# Side-chain swaps in a minibinder against a DUF1330 protein

The target was a DUF1330 domain-containing protein from Sphingomonadales.

Target sequence: MAHDQQRAEVDRNYDAFTRSLGGILAAHRDQFALMRSGGIVAYFDKPGDAYREGVSRYPDMIFSIQEVTDEPIDLGFWSHVAHD

Starting minibinder sequence: SNGQIIKLTVKVDPKKFPPSAVAKIVLEKVKYYLNQFDDLEDKIGFARSLLEVVKEIKEEIRKLYEEFGNEEAAKQVDKAFEETIKYLEEIIAQ

Predicted starting complex, target first:
């Protein structure tokens, strides 16, 4: 169904994103990557801009957005446990 | 409901953090994303996707506490995530 296709897209994109992260972090930290078919399409400063472009380019809603960060969900103020 | 468009991963040591602390961090991240939307219709659409993500995180966190053997914490997970889910549902209802 549509949920299965969207989930597969998000998972495929996430896998590609994690492999790319080390190479993109210096230039794109704290930006948002619009992703389609296992590739990064564009970078945006705000998640709303990435979402708007994704909806505009891909009316089927088969795309994903990933925050460019090497920190887990901001547990940084739990700093000694951020990597647990 | 709508599918996910973002993957949000939570890694937490269940010995160190109760479900309420995990849910609070998830809420803060959700607010961080949604507060950067200028268009209401886009914000609602993204919030629907985040709601599905949060529901999955909630179930993953419950399973984490169950596998760790902490049934009391596992029982607290639904209540811990009530505020985060309500926040998203209220945005969607706009």
């Amino acid at each position: 169904m549509a949920h299965d296709q969207q989930r597969a897209e998000v998972d495929r994109n996430y896998d590609a994103f994690t492999r790319s992260l080390g190479g993109i972090l210096a230039a794109h930290r704290d930006q948002f990557a619009l992703m389609r078919s296992g590739g990064i399409v564009a970078y945006f400063d705000k998640p709303g801009d990435a979402y708007r472009e994704g909806v505009s380019r891909y009316p089927d809603m088969i795309f994903s957005i990933q925050e460019v960060t090497d920190e887990p969900i901001d547990l940084g103020f739990w700093s000694h446990v951020a990597h647990d | 409901s709508n599918g996910q468009i973002i993957k949000l991963t939570v890694k937490v040591d269940p010995k160190k953090f109760p479900p309420s602390a995990v849910a609070k961090i998830v809420l803060e991240k959700v607010k961080y994303y949604l507060n950067q939307f200028d268009d209401l219709e886009d914000k609602i659409g993204f919030a629907r996707s985040l709601l599905e993500v949060v529901k999955e995180i909630k179930e993953e966190i419950r399973k984490l506490y169950e596998e760790f053997g902490n049934e009391e914490a596992a029982k607290q997970v639904d209540k811990a995530f009530e505020e985060t889910i309500k926040y998203l549902e209220e945005i969607i209802a706009q």

All structures and binding outcomes below were predicted by computation, and none was measured.

## Helix 1 and the N-terminal loop

The swap Y32R, in the binder's first helix, was predicted to be neutral. The tyrosine had only grazed target F32 and E67, whereas arginine formed a salt bridge with E67. Charged groups must give up some water in order to pair, which may have cancelled the benefit. The starting design remained the parent sequence, the best design so far on which each candidate was built.

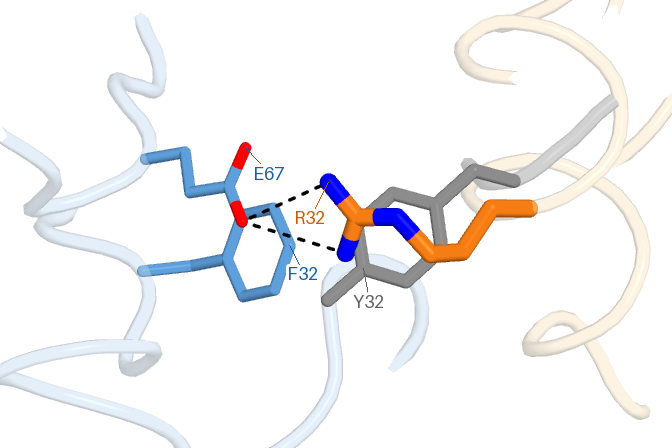
Y32R beside target F32 and E67, with the old side chain in gray, the new one in orange and target residues in blue. Throughout, dashed lines are the polar contacts of just the one model drawn; the text goes by what most predictions agree on, which may be fewer bonds.

Predicted affinity decreased with I5W, in the binder's N-terminal loop. Isoleucine had rested against target Y51 while its backbone hydrogen-bonded to that of target I65. Tryptophan gave up both interactions and lay against target H3, Q6 and V10, leaving binder Q4 to meet target Y51 and F63. The large ring probably could not fit without rearranging the loop.

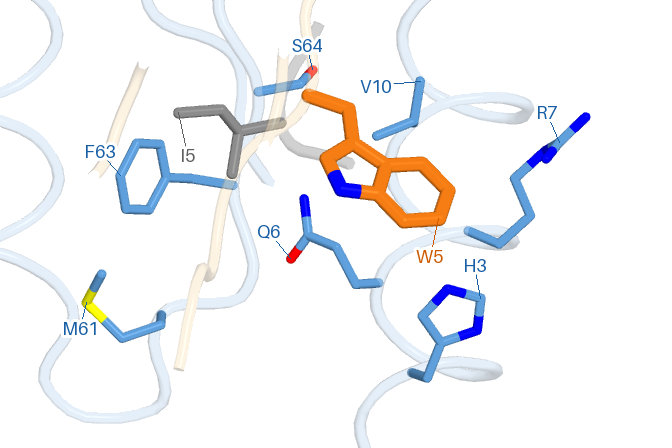
I5W with target H3, Q6, V10, M61 and F63.

The candidate V12G+K29Y scored below the parent sequence. Binder loop position 12 had no persistent target contact before or after. In helix 1, tyrosine preserved the lysine's packing against target I73 but lost its salt bridge to target E67, which gained a hydrogen bond from binder Y32. Either the missing charge or glycine's added flexibility could have been responsible.

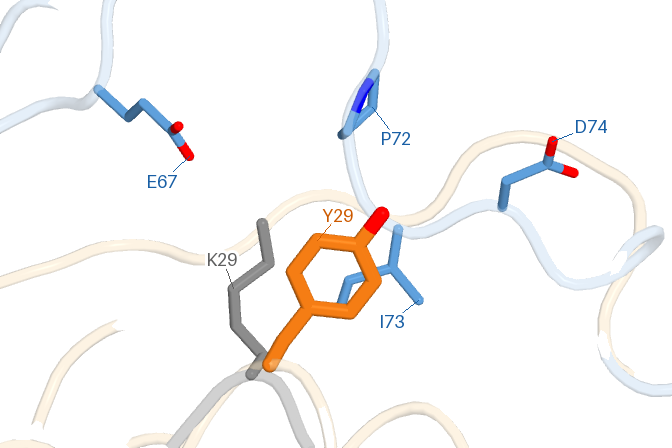
K29Y with target E67, P72, I73 and D74.

## The surfaces around target Y51 and Y14

D42E, in helix 2 of the binder, left predicted affinity essentially unchanged. Both acids packed against target Y51 and formed a salt bridge with target R52. The longer glutamate also lay along R52, but the charge pair was apparently already within reach of aspartate, which was retained.

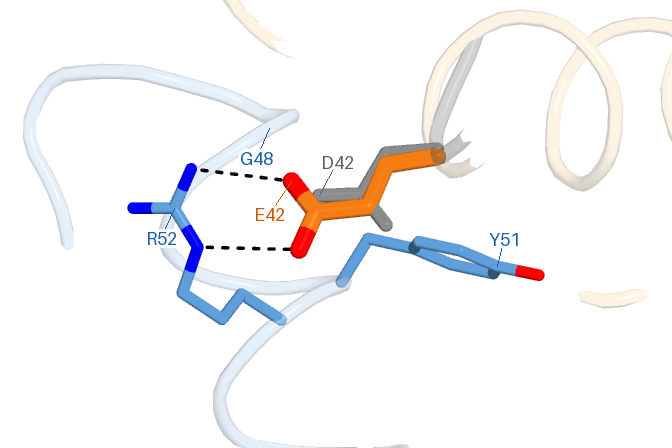
D42E with target G48, Y51 and R52.

K7W, in the N-terminal loop, gave a predicted loss. Lysine had laid its hydrocarbon stem against target V10 and Y14, paired its charge with target D11 and made a backbone hydrogen bond to target Q66. Tryptophan kept only the packing, and the binder shifted on the target. The site seemed to suit a side chain that is nonpolar along its length and positive at its tip.

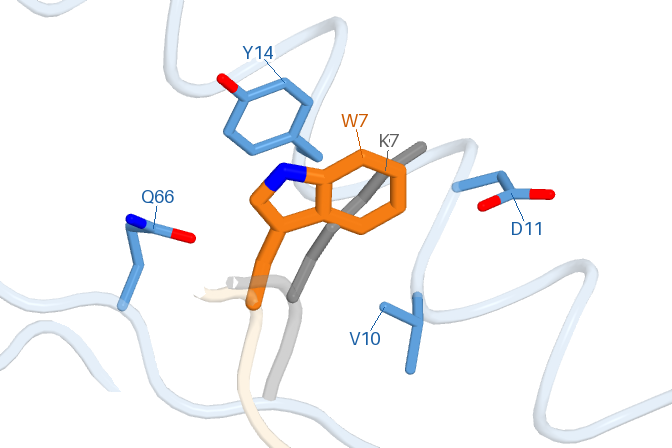
K7W with target V10, D11, Y14 and Q66.

The helix 2 candidate F46I was expected to be a weaker binder. Isoleucine still touched target Y51, as phenylalanine had, while elsewhere binder K7 lost its backbone hydrogen bond to target Q66. A shorter, branched side chain may have filled the space beside the tyrosine less well than a flat ring.

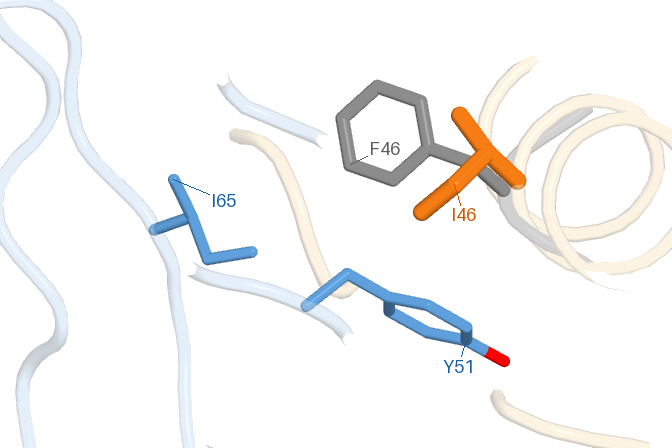
F46I with target Y51 and I65.

## The target loop around I73 and L75

L8I, in the binder's N-terminal loop, scored level with the parent sequence and was not kept. Moving the side chain's branch point reduced its packing on target I73 to a glancing touch. Meanwhile, binder G3 gained a backbone hydrogen bond to target Q6 and binder K11 met target F77, so small losses and gains may have balanced.

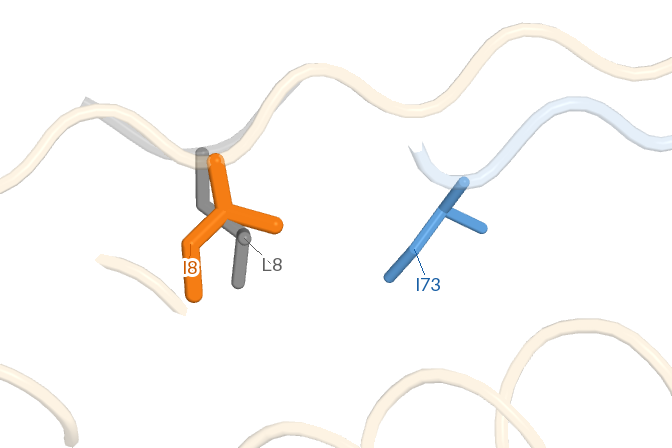
L8I beside target I73.

Farther along that binder loop, F17A was predicted to be neutral. Phenylalanine had no lasting target contact in this parent sequence, while alanine settled against target L75. Such a small side chain buries little surface, perhaps too little to matter, and the parent sequence kept its phenylalanine.

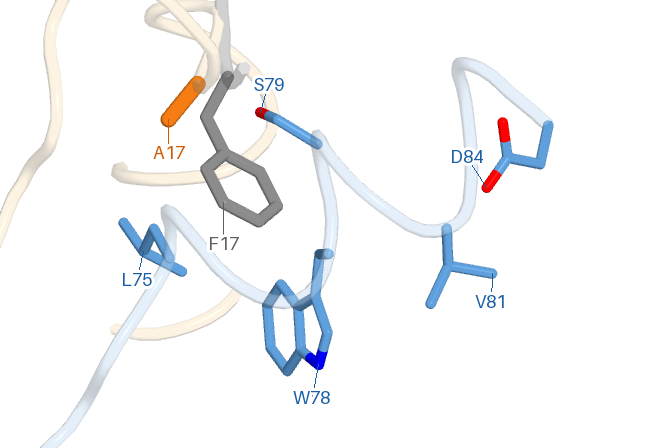
F17A with target L75, W78, S79, V81 and D84.

## Target P47, Y51 and the strand at I65

Predicted affinity fell with F46W in helix 2. Tryptophan extended the phenylalanine's contact with target Y51 to target F32, P47 and I65, but binder F37 lost its own hold on Y51. The larger ring may have crowded out a useful neighbor. Since isoleucine had also scored lower here, phenylalanine appeared to offer the best-matched size and shape of those tried.

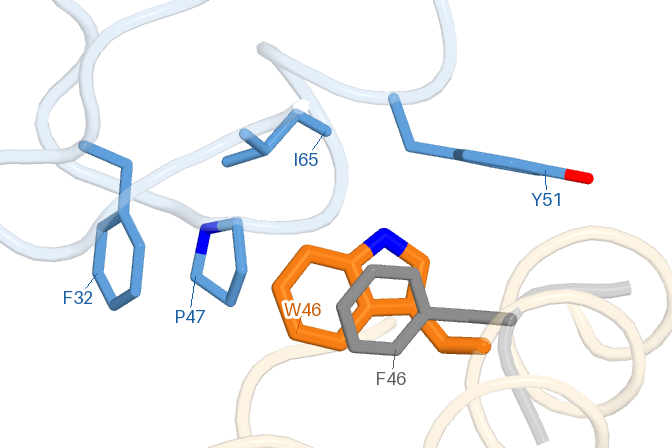
F46W with target F32, P47, Y51 and I65.

The N-terminal loop swap I6R produced a large predicted loss. Isoleucine had only brushed target I65, and arginine found no stable partner. The binder changed position, losing the backbone hydrogen bond from its Q4 to target Q6 and the contacts of its I5 with target Y51 and I65. New contacts with target Y14, P72 and I73 did not compensate. A long, charged side chain probably unsettled the loop, suggesting that a residue with little direct contact can still position its neighbors.

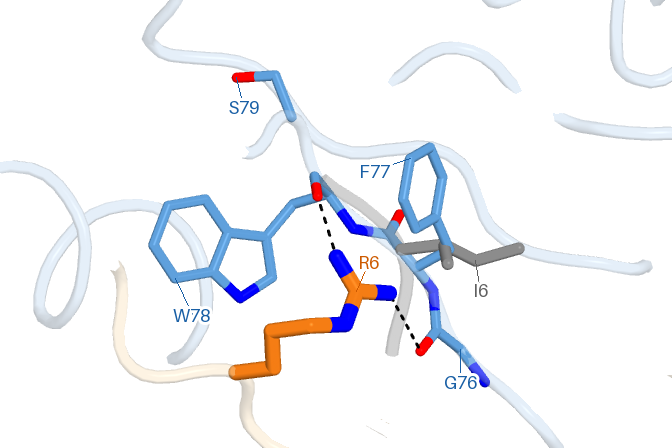
I6R, with the old binder laid onto the new pose, and target G76, F77, W78 and S79.

Q36L, at the end of helix 1, made no appreciable difference to predicted affinity and was set aside. Glutamine and leucine both leaned on target P47, so making this contact more hydrophobic seemed to offer nothing extra.

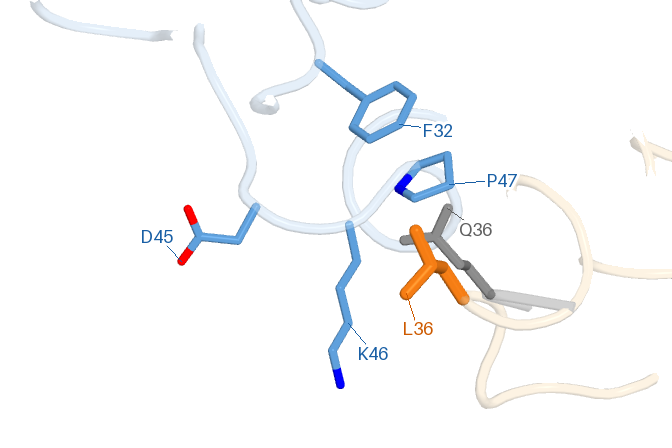
Q36L with target F32, D45, K46 and P47.

F37Y+D39K, in the binder loop between helices 1 and 2, was predicted to be strongly deleterious. Tyrosine stayed against target P47 and G48 and added a hydrogen bond to the G48 backbone, but both it and binder D42 lost their packing on target Y51. At binder position 39, aspartate had lightly touched target R52, whereas lysine made no regular contact. Poorer coverage of Y51 and a positive charge near R52 were both plausible causes, and the paired swaps could not separate them.

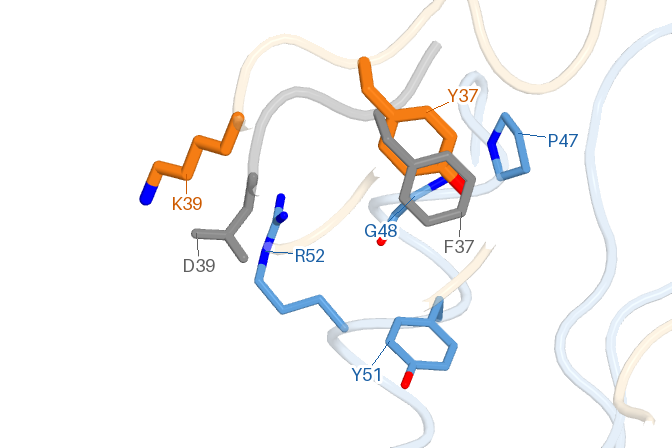
F37Y+D39K with target P47, G48, Y51 and R52.

I5L+I6L, in the N-terminal loop, gave a predicted gain and became the parent sequence. Binder L5 preserved the packing on target Y51 and the backbone pairing with target I65, and it also reached target M61 and F63. Binder L6 remained marginal, skimming target V10 and Q66 as well as I65. Nearby, binder G3 gained a backbone hydrogen bond to target Q6, and binder Q4 packed against target V10. Leucine branches farther from the backbone than isoleucine and may have fitted this hydrophobic surface better, although neither swap was tested alone.

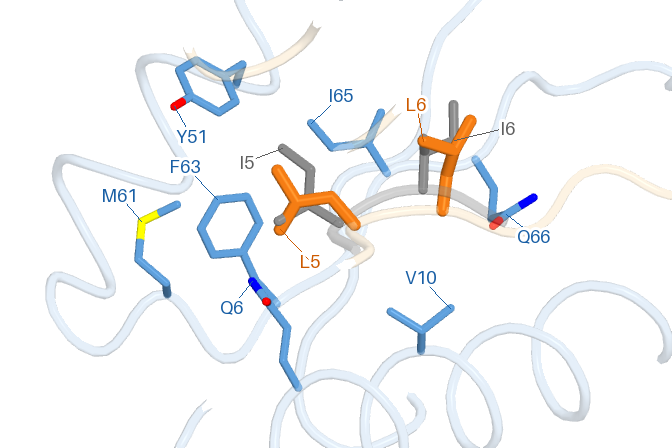
I5L+I6L with target V10, Y51, M61, F63, I65 and Q66.

Predicted affinity increased with Q36G, which was carried into the parent sequence. Side-chain packing on target P47 gave way to a hydrogen bond between the backbones of binder G36 and target G48, although binder G3 lost its bond to target Q6. Lacking a side chain, glycine may have let the end of helix 1 approach more closely, or turn more freely, than glutamine or leucine allowed.

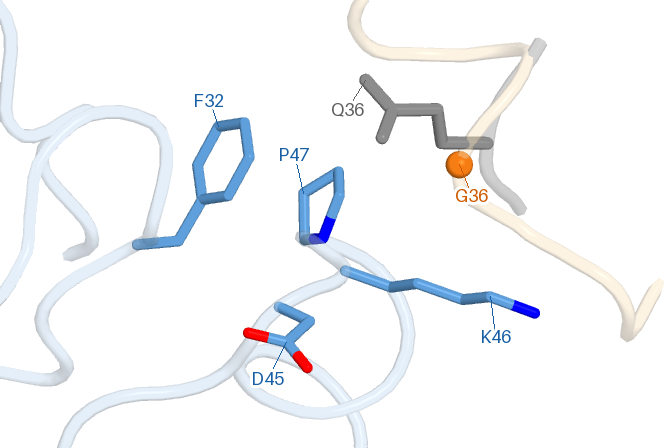
Q36G with target F32, D45, K46 and P47.

## From target Y14 to the target's C-terminal stretch

With K7F+K16Y, both in the N-terminal loop, the candidate scored below the parent sequence. Phenylalanine packed against target V10 and Y14 but lacked the lysine's salt bridge to target D11 and its backbone hydrogen bond to target Q66. Binder K16 had paired with target D84, and tyrosine made no sustained contact in its place. Binder Q4 also lost a hydrogen bond to target R7. The result echoed K7W, though either swap could have contributed.

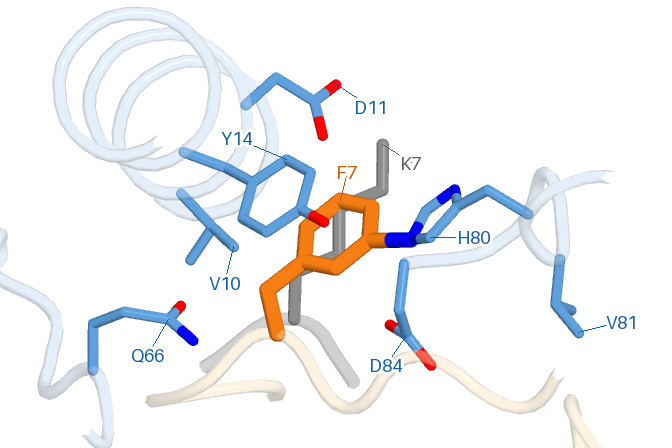
K7F with target V10, D11, Y14 and Q66.

T9P, in the same loop, was predicted to be beneficial and joined the parent sequence. Threonine had hydrogen-bonded to target Y14 and, backbone to backbone, to target I73. Proline traded those bonds for packing against Y14, while binder K7 gained packing on target D11 and binder F17 on target G76. Proline often sits well against aromatic rings and also restricts its own backbone, so it may have held the loop in a shape suited to the target.

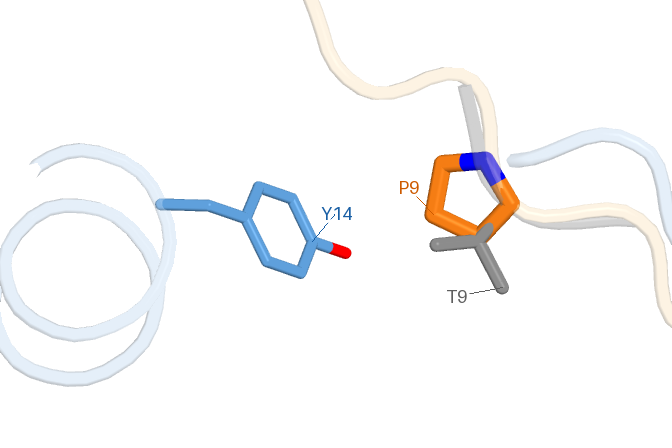
T9P beside target Y14.

The helix 1 candidate I25L scored about the same as the parent sequence and was not adopted. Both isomers covered target I73 and L75, and an added contact between binder D13 and target F77 brought no evident benefit. This hydrophobic patch seemed tolerant of either branching pattern.

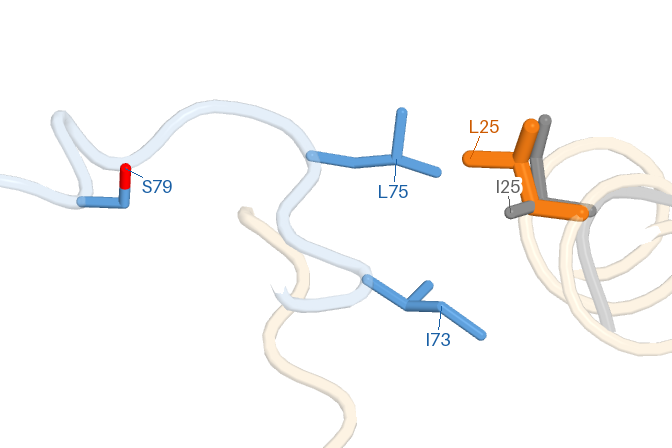
I25L with target I73, L75 and S79.

The loop swap F17Q was expected to give a weaker binder and was not kept. In this parent sequence, phenylalanine lay against target L75 and G76. Glutamine only grazed target W78, and binder V12 also lost contact with L75. Alanine had been tolerated in an earlier background, where it touched L75, so the loss may have reflected glutamine's polarity or a role the ring acquired as the parent sequence changed.

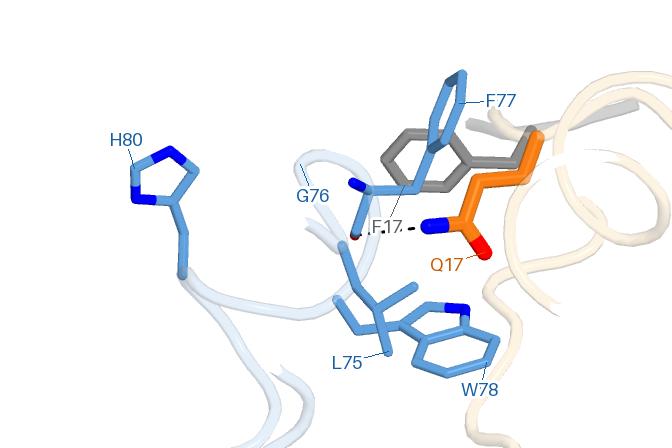
F17Q with target L75, G76, F77, W78 and H80.

## The interface as a whole

The best design combined I5L+I6L+T9P+Q36G. It showed a large predicted gain over the start, and its interface was modelled with confidence.

Final sequence: SNGQLLKLPVKVDPKKFPPSAVAKIVLEKVKYYLNGFDDLEDKIGFARSLLEVVKEIKEEIRKLYEEFGNEEAAKQVDKAFEETIKYLEEIIAQ

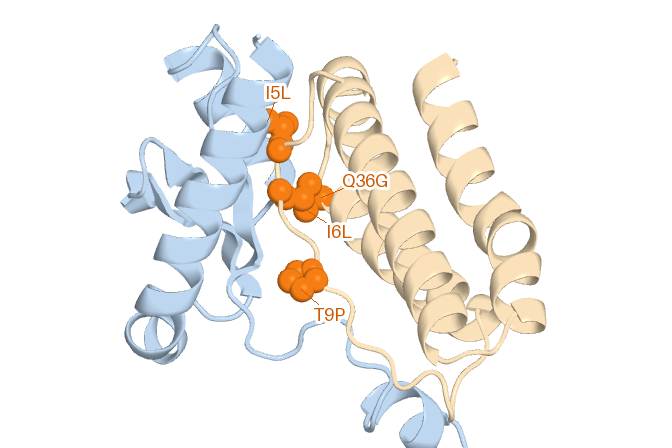
The final complex, with the target in pale blue, the binder in pale orange and side chains that differ from the start as orange spheres.

In the binder's N-terminal loop, the predictions favored leucines at positions 5 and 6, with L5 covering target Y51, M61 and F63 and pairing its backbone with target I65. They preferred lysine at 7, for both packing and a salt bridge to target D11, and proline at 9 against target Y14. Nonpolar binder residues L8, V10, V12, F17, V22 and I25 covered target I73 and L75, whose backbones paired with binder K11.

Across the helices, the predictions favored glycine at binder position 36 against target G48, with phenylalanines at 37 and 46 around target Y51. Either acid served at binder position 42 beside target R52. The best design also retained polar links from binder K29 and Y33 to target E67, binder D38 to target K46 and binder E56 to target R7, though none of these was tested alone.

The predictions disfavored tryptophan at binder positions 5, 7 and 46, isoleucine at 46, glutamine at 17 and especially arginine at 6. The pair F37Y+D39K also fared very poorly, and every candidate that replaced a salt-bridging lysine with an aromatic residue scored lower. Added contacts counted for little in these predictions when they displaced the existing packing on target Y51 or the backbone pairing with target I65.